Researcher: The target is a DUF3261 domain-containing protein from Niveibacterium, possibly just one domain of it. Its sequence is: MNRLLISLLALWLAACSGPASNEVPLGYVSPASFGRSLTLTQQITVEAFGETRGFEAVVAIDGDAVDLAALAMGRRMIAVHLDAAGLREQRDPQLPEAVSGARILRDLQLAFWPQVALSAALPAGWLVQDSAGRREVLLNGAVILTIDYAAEPHWRGRTILTHHRFGYRLTIDSDEA

The starting design is a 63-residue helical minibinder: KKTKFQRFAEDFIKFVKLARKKAKNSDDEEDGEEFYDKMSDHFFDAFDSDDDDLEEFLELFLQ

Computed backbone of the complex, before any changes:
Amino acid sequence: MNRLLISLLALWLAACSGPASNEVPLGYVSPASFGRSLTLTQQITVEAFGETRGFEAVVAIDGDAVDLAALAMGRRMIAVHLDAAGLREQRDPQLPEAVSGARILRDLQLAFWPQVALSAALPAGWLVQDSAGRREVLLNGAVILTIDYAAEPHWRGRTILTHHRFGYRLTIDSDEA
Amino acid sequence: KKTKFQRFAEDFIKFVKLARKKAKNSDDEEDGEEFYDKMSDHFFDAFDSDDDDLEEFLELFLQ
């Protein structure tokens, strides 16, 4: 009874934990896999469910870390630091919950990291497909995200990310700082 | 003429680069991470207060 019941209970608990329904399950993507050092300033417009919000971000990438800081509503701040030890976030508690440092970093990496690095950090069933001026992220053949680029490298100028399942759109205007 | 955001971005980039360098010079990797986190907290606390506090912090930190 004891060990068989414990094993069945553990399997039941794992089955109940289920995957997150709509998020891209991007694992750790190393700062170094970006392939160079880079600092960017960004003007970001988020469109979702009839709402439009803007914020400004600065991004600093080197082989050891990614740091991002964003101003929302002038003075409110969210900051994200990624290194080999993981992701750390500091946020103004008055920021709306929709402003998530982890999601911001994930979308940044999905948009601007090399396809090979992203593919290595995605579980089975997920694909990243690049074509001229476009990246698609797919789950079992269904397009989850579309990313349109104005130029190469992809971080020059305007990038438009459309999340088809969550129904949001990011317009990201990047400049090298 | 630089905007408030452009000035913030310049200050943030300077802060991050120096903080990463100082953290890497720590005797212990965990001490370096703690140092970075402490300085990051100070940077954002100074920014949240007002423009004078951030400028003062950066002058002390960068010198």
């Amino acid at each position: 009874m004891n060990r068989l019941l414990i094993s069945l209970l553990a399997l039941w608990l794992a089955a109940c934990s289920g995957p997150a329904s709509n998020e891209v399950p991007l694992g750790y993507v190393s700062p170094a896999s970006f392939g160079r050092s880079l600092t960017l300033t960004q003007q970001i417009t988020v469109e979702a469910f009839g709402e439009t919000r803007g914020f400004e971000a600065v991004v600093a990438i080197d082989g050891d870390a990614v740091d991002l800081a964003a101003l929302a509503m002038g003075r409110r701040m969210i900051a994200v630091h990624l290194d080999a030890a993981g992701l750390r976030e500091q946020r103004d508690p008055q920021l709306p919950e929709a402003v998530s440092g982890a999601r911001i970093l994930r979308d940044l990496q999905l948009a601007f990291w090399p396809q090979v690095a992203l593919s290595a950090a995605l579980p089975a069933g997920w694909l990243v497909q690049d074509s001229a001026g476009r990246r698609e992220v797919l789950l079992n053949g269904a397009v989850i995200l579309t990313i349109d680029y104005a130029a190469e490298p992809h971080w020059r100028g305007r990038t438009i990310l459309t999340h088809h399942r969550f129904g949001y759109r990011l317009t990201i205007d990047s400049d090298e700082a | 003429k630089k905007t408030k955001f452009q000035r913030f971005a310049e200050d943030f980039i300077k802060f991050v680069k120096l903080a990463r360098k100082k953290a890497k010079n720590s005797d212990d990797e965990e001490d370096g991470e703690e140092f970075y986190d402490k300085m990051s907290d100070h940077f954002f606390d100074a920014f949240d207060s007002d423009d004078d506090d951030l400028e003062e912090f950066l002058e002390l930190f960068l010198q």

Where does it sit?

Modeller: Mostly against the target's strands, where nonpolar V58, A69 and L71 lie near charged D62, D67 and R88. The binder meets this surface with its first two helices. Every structure and every verdict on binding here comes from computation, with no measurement behind it.

Researcher: What do the binder mutations A9S and E33A do?

Modeller: The modelled interface improves greatly, so both carry forward. In helix 1, serine rests against target V58 as alanine did. In helix 2, E33A removes a negative charge near target D83, plausibly relieving repulsion. Binder K4 also gains a hydrogen bond to the backbone of target G74. Neither mutation can be credited alone.

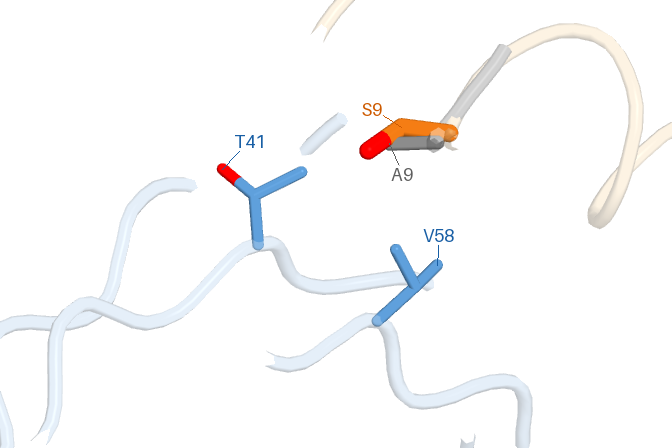
Binder mutation A9S beside target T41 and V58, with the old side chain gray, the new one orange and target residues blue. These views use one predicted model apiece and draw its polar contacts as dashes; the discussion ignores those that don't recur across predictions.

Researcher: What about F5V with F44A?

Modeller: That is predicted to destabilize the complex severely, and no reliable binding arrangement emerges. Binder F5 covered target T41, E56 and A57, while F44 lay against target R76 and A79. Shrinking both rings probably removes too much contact surface from the two helices.

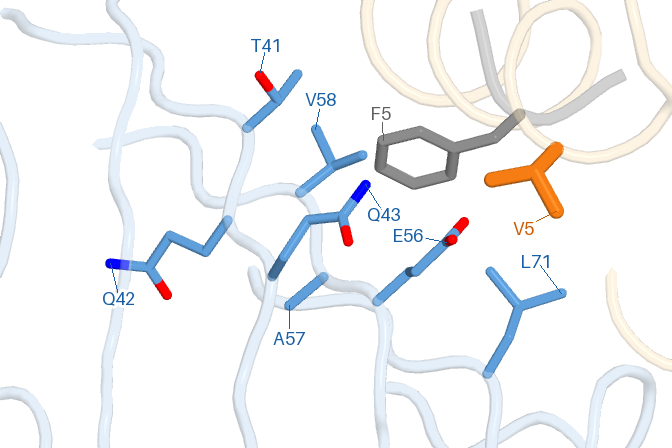
Binder mutation F5V with target T41, E56, A57 and nearby residues.

Researcher: And S9A with L54V?

Modeller: This candidate comes out behind in the prediction. The restored alanine still touches target V58, and position 54, in helix 3, has no consistent target contact either way. Binder K4 and Y36 lose hydrogen bonds to target G74 and H81. Serine may help at position 9, but valine, a poorer helix former than leucine, could also be responsible.

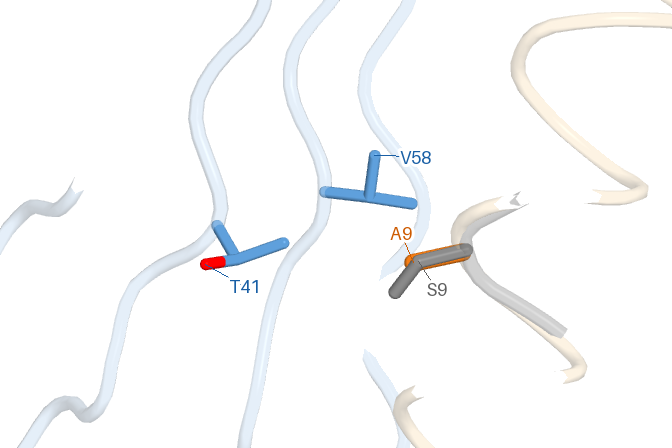
Binder mutation S9A with target T41 and V58.

Researcher: How do I13L and K24R fare?

Modeller: The modelled interaction gets much weaker. In helix 1, leucine keeps isoleucine's contacts with target T39 and V58, and arginine keeps the salt bridge to target D64 while adding one to D62. Those contacts don't explain the drop, though elsewhere binder F8 leaves target V58 and binder S40 loses its hydrogen bond to target Q90.

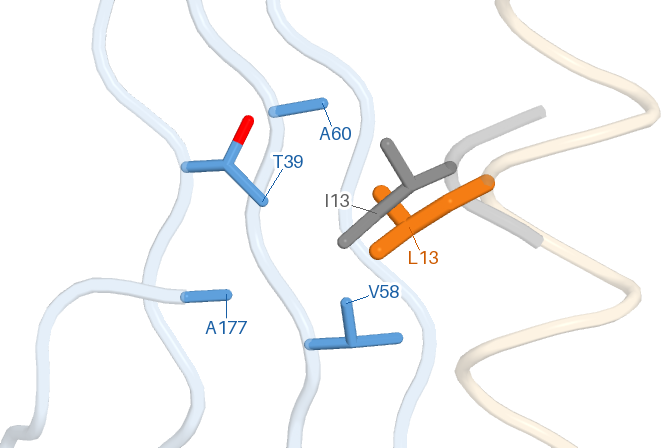
Binder mutation I13L with target T39, V58, A60 and A177.

Researcher: Suppose the mutations are F5Y and F12H.

Modeller: They are predicted to be very damaging. Tyrosine stays against target T41 and E56 and adds a hydrogen bond to the A57 backbone. But where binder F12 sat against target V58, D67 and A69, histidine only grazes V58 and A69. A smaller, more polar ring probably covers that largely nonpolar patch poorly.

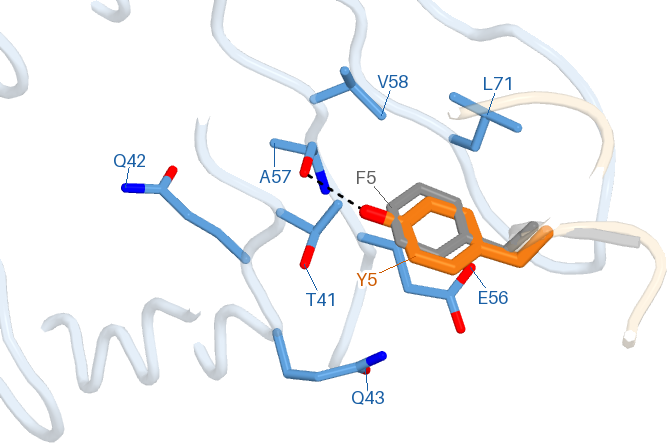
Binder mutation F5Y with target T41, E56, A57, V58 and nearby residues.

Researcher: What happens with I13K and F47Y?

Modeller: The modelled interface deteriorates sharply. Lysine gives up target V58, keeps T39 and hydrogen-bonds to the A177 backbone. Tyrosine, in helix 2, keeps target L71 but leaves R76 and bonds to the G74 backbone, which binder K4 releases. The new polar contacts apparently fail to repay what is lost.

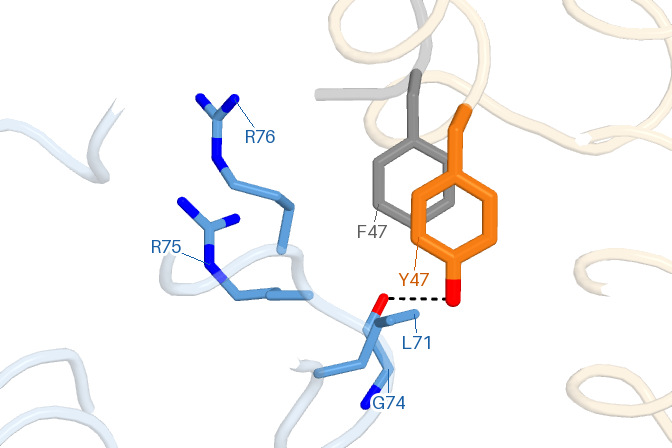
Binder mutation F47Y with target L71, G74, R75 and R76.

Researcher: And S9R together with R20L?

Modeller: That pair falls far behind in the prediction, without a dependable placement on the target. Binder R20 formed salt bridges with target D62 and D67 and a hydrogen bond to the A60 backbone, none of which a leucine side chain can supply. Arginine at position 9 may also crowd target V58, where a small serine sat.

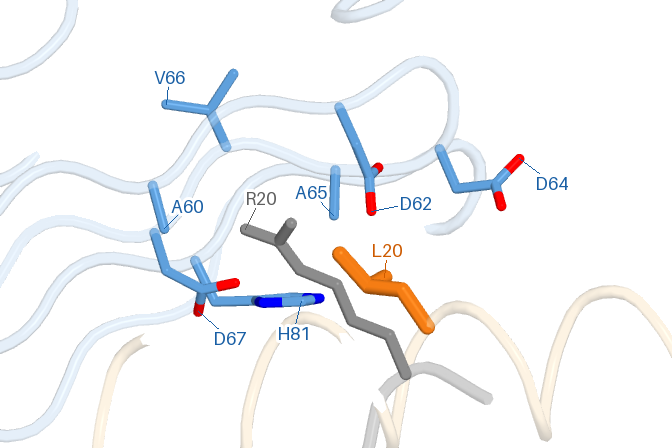
Binder mutation R20L, laid onto the earlier design's pose, with target A60, D62, D67 and nearby residues.

Researcher: What do D41E and D52A do?

Modeller: They are predicted to stabilize the complex, and both join A9S and E33A in the best design so far. Binder D41, in helix 2, hydrogen-bonded to target Q90, whereas glutamate only brushes it. Position 52, in helix 3, makes no lasting target contact before or after. The contacts don't explain the gain, though both new residues generally suit helices better than aspartate.

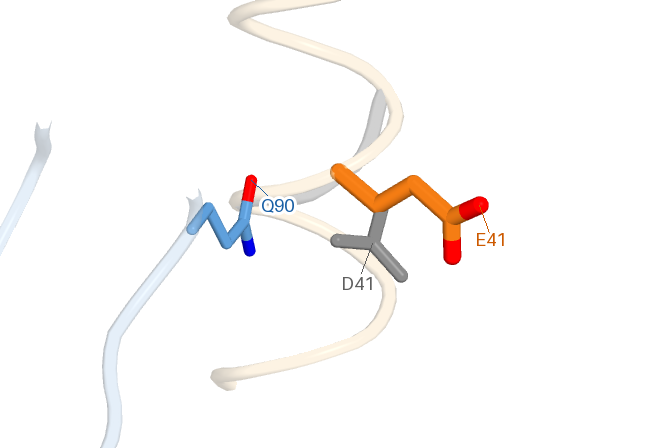
Binder mutation D41E with target Q90.

Researcher: How about F8Y with I13L?

Modeller: The modelled interaction gets weaker than in the new best design so far. Binder F8, in helix 1, lay on target V58, A69 and L71; tyrosine drops V58 and reaches R76. Leucine again keeps target T39 and V58. A hydroxyl may be awkward on this nonpolar patch, but either mutation could be the cause.

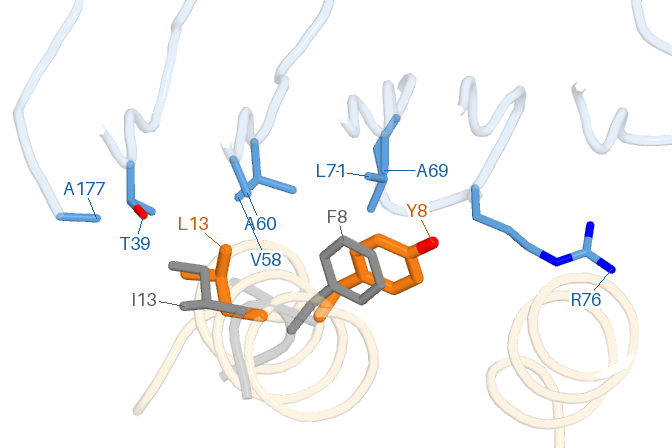
Binder mutations F8Y and I13L with target T39, V58, A69, L71, R76 and nearby residues.

Researcher: What comes of K17A and F44H?

Modeller: The prediction puts this candidate far behind. Binder K17, in helix 1, hardly reached target T39, so alanine gives up little. Histidine leaves target R76 and A79 for M77, Q90 and R91, with a hydrogen bond to the D92 backbone. Binder F47 also loses target R76. Phenylalanine's larger nonpolar face may suit this position better.

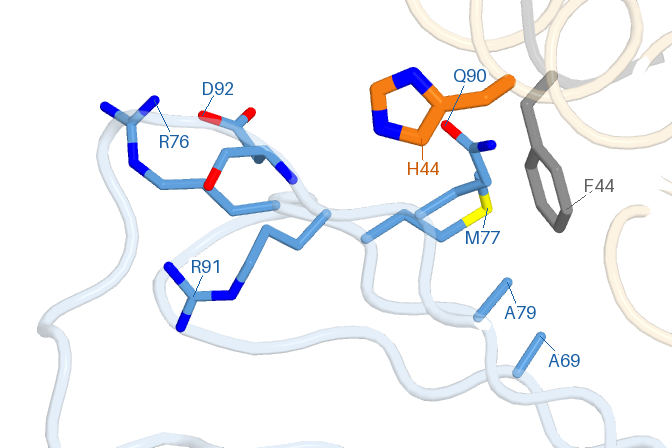
Binder mutation F44H with target R76, M77, A79, Q90, R91, D92 and A69.

Researcher: And F8Y paired with E29K?

Modeller: The pair is predicted to destabilize the complex substantially. Tyrosine keeps target V58, A69 and L71 this time. Binder E29, in helix 2, only skimmed target A84, and lysine finds no regular partner. The contacts offer little explanation, though burying a hydroxyl or reversing a charge could carry a cost.

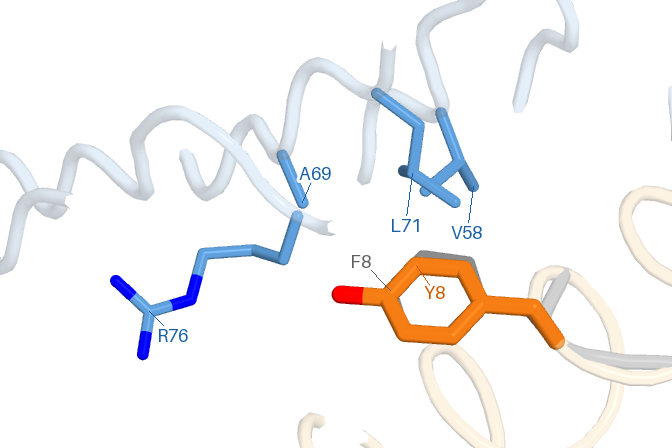
Binder mutation F8Y with target V58, A69, L71 and R76.

Researcher: What about I13L with F44H?

Modeller: The modelled interface deteriorates markedly. Leucine holds target T39 and V58, while histidine trades target R76 and A79 for M77 and R91. Binder F5 and F8 both lose target V58, suggesting that the packing of helix 1 is disturbed too.

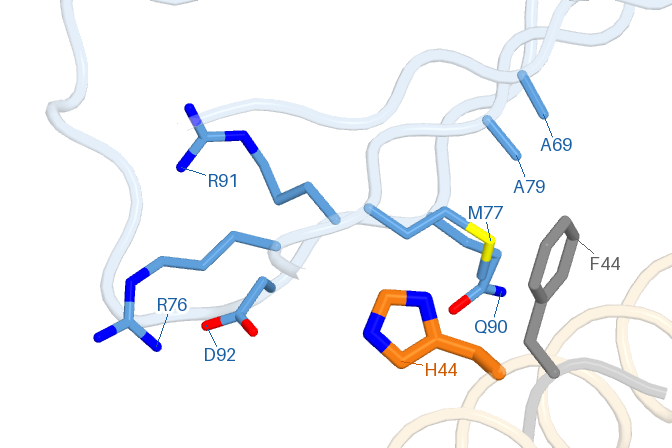
Binder mutation F44H with target R76, M77, A79, R91 and nearby residues.

Researcher: How does F8Y do with S40L?

Modeller: That combination is predicted to be highly damaging. Tyrosine retains only target L71. In helix 2, leucine lies against target A79 and Q90 but cannot make serine's hydrogen bond to Q90. Its bulk may also shift the binder, whose F5 and F47 lose target V58 and R76, respectively.

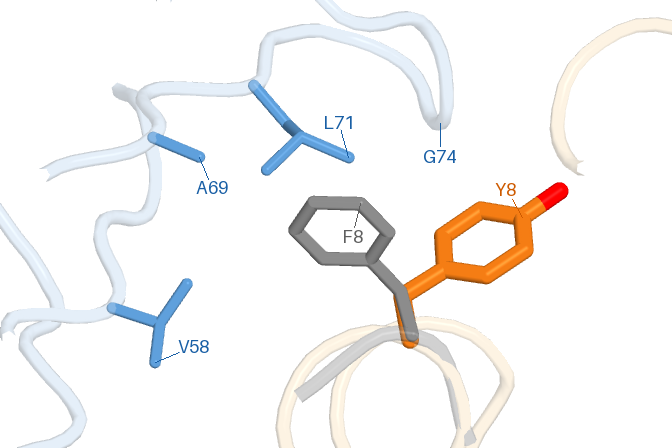
Binder mutation F8Y with target V58, A69, L71 and G74.

Researcher: Consider I13L with D48E.

Modeller: The modelled interaction becomes far weaker. Leucine again has the same partners as isoleucine. Binder D48, in helix 2, formed a salt bridge with target R76, but the longer glutamate ends up near target D92. An attraction thus gives way to a likely repulsion, even though the binder's charge is unchanged.

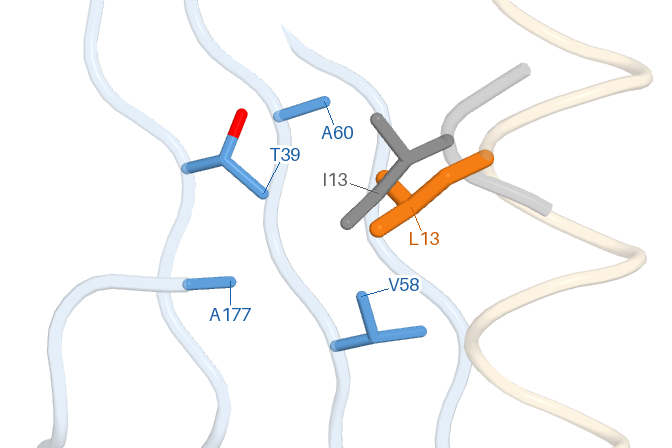
Binder mutation I13L with target T39, V58, A60 and A177.

Researcher: And F8Y with D48E?

Modeller: It comes out far behind in the prediction. Tyrosine keeps target A69 and reaches M77, but loses V58 and L71. Glutamate again exchanges the bridge to target R76 for a place near D92, and binder F44 loses R76 too. The repeat suggests that length matters at position 48, although D48E is not isolated.

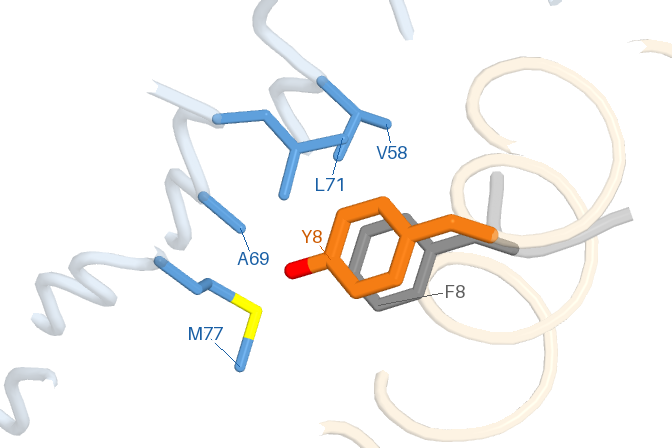
Binder mutation F8Y with target V58, A69, L71 and M77.

Researcher: What if F8Y accompanies F44H?

Modeller: A large destabilization of the complex is predicted. Tyrosine preserves phenylalanine's contacts, and histidine keeps target R76 but not A79. Binder F47 and D48 both lose their hold on target R76. Histidine fares poorly whether it stays there or moves away, perhaps because it offers less nonpolar surface.

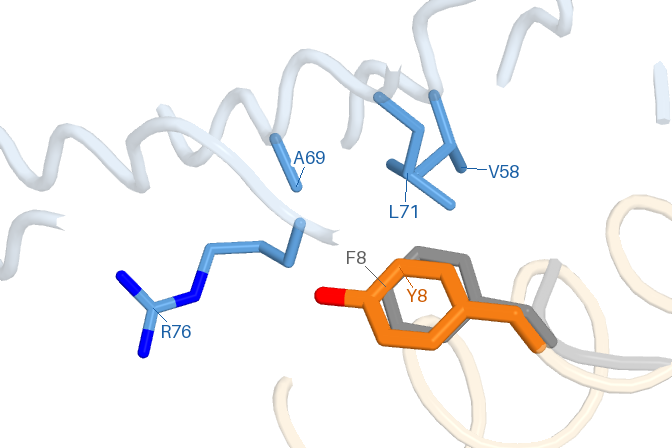
Binder mutation F8Y with target V58, A69, L71 and R76.

Researcher: How do F5L and S9T turn out?

Modeller: The modelled interface deteriorates greatly. Binder F5 spanned target T41, E56, A57 and V58, but leucine reaches only E56. Threonine sits more closely on target T41 and V58 than serine, while binder I13 loses V58. The extra methyl group seemingly cannot make up for the missing ring.

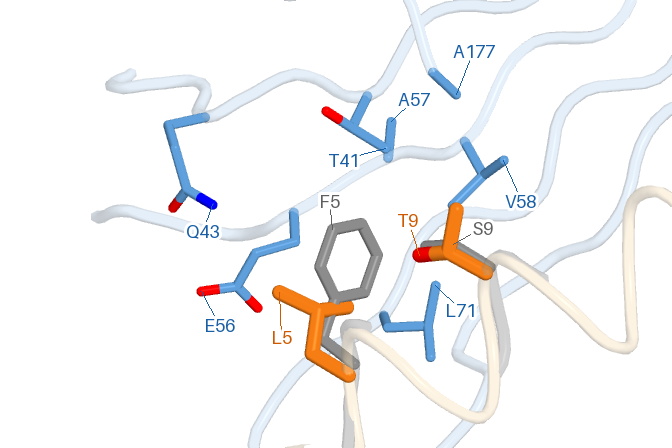
Binder mutations F5L and S9T with target T41, E56, A57, V58 and nearby residues.

Researcher: What about I13M and E29P?

Modeller: They are predicted to be severely damaging. Methionine keeps target T39 and V58 and adds A60, while proline loses a marginal contact with target A84. Proline lacks a backbone amide hydrogen and could disturb helix 2, whose S40 and F44 lose target Q90 and R76, respectively. Methionine's share of the effect is unknown.

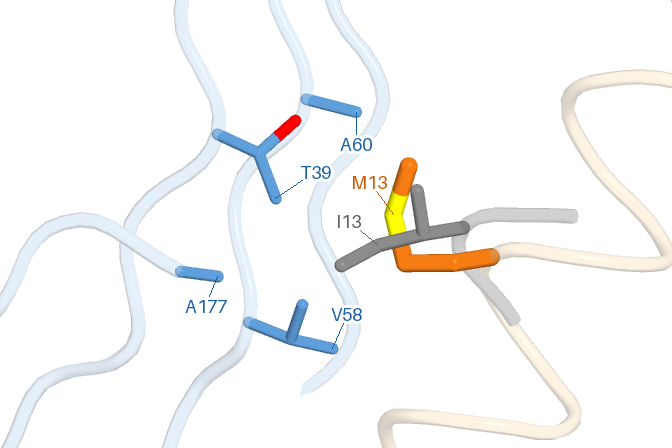
Binder mutation I13M with target T39, V58, A60 and A177.

Researcher: And F12L with F44N?

Modeller: This candidate lands far behind in the prediction, with no trustworthy docked arrangement. Binder F12 covered target V58, D67 and A69, and F44 covered target R76 and A79. Leucine is smaller than phenylalanine, and asparagine is both smaller and polar, so each helix probably loses an anchor.

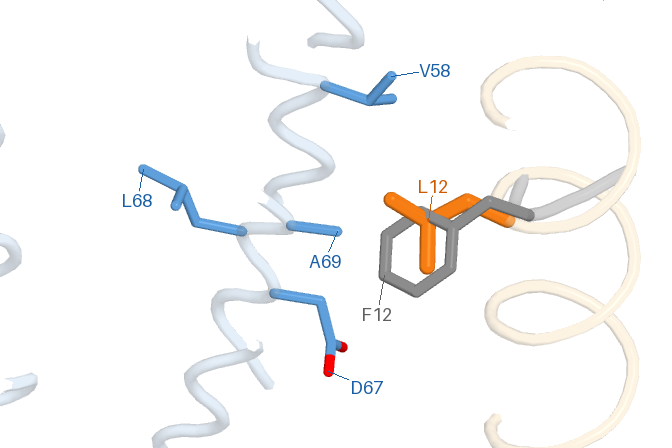
Binder mutation F12L, laid onto the earlier design's pose, with target V58, D67, L68 and A69.

Researcher: Which design is best overall?

Modeller: The one carrying A9S, E33A, D41E and D52A. It comes out far ahead of the start in the prediction, with a confidently modelled interface. Its sequence is: KKTKFQRFSEDFIKFVKLARKKAKNSDDEEDGAEFYDKMSEHFFDAFDSDDADLEEFLELFLQ

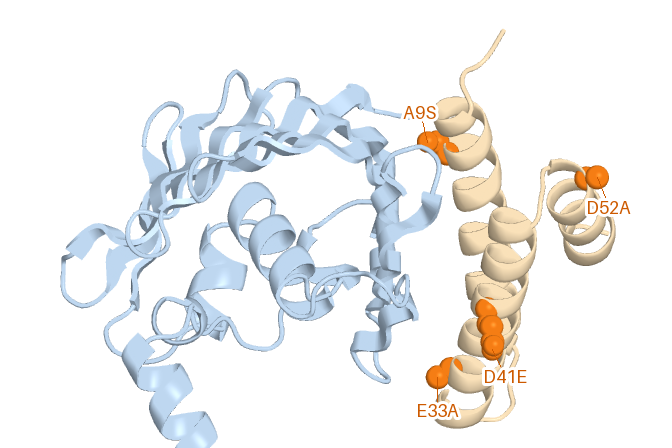
The whole final complex, with the target pale blue, the binder pale orange and side chains that differ from the start as orange spheres.

Researcher: What does this target want from a binder?

Modeller: The predictions favor a nonpolar face on helix 1, with binder F5, F8, F12 and I13 gathered around target V58 and a small residue at position 9. On helix 2, they favor phenylalanines at 44 and 47 against target R76, with F44 also covering target A79.

Around that core, the favored design has positive binder residues facing acidic target ones: R20 with D62 and D67, and K24 with D64. Binder aspartates 37 and 48 pair with target R88 and R76. Binder K4, Y36 and S40 hydrogen-bond to target G74, D67 and Q90, respectively.

The predictions argue against shrinking the phenylalanines or making them more polar, replacing isoleucine 13, removing the charge at 20, and placing acidic side chains near target D83 or D92. Since the mutations all come in pairs, these preferences are inferences. The gains in the modelled interface come with changes at its margins and beyond, while the aromatic core stays intact.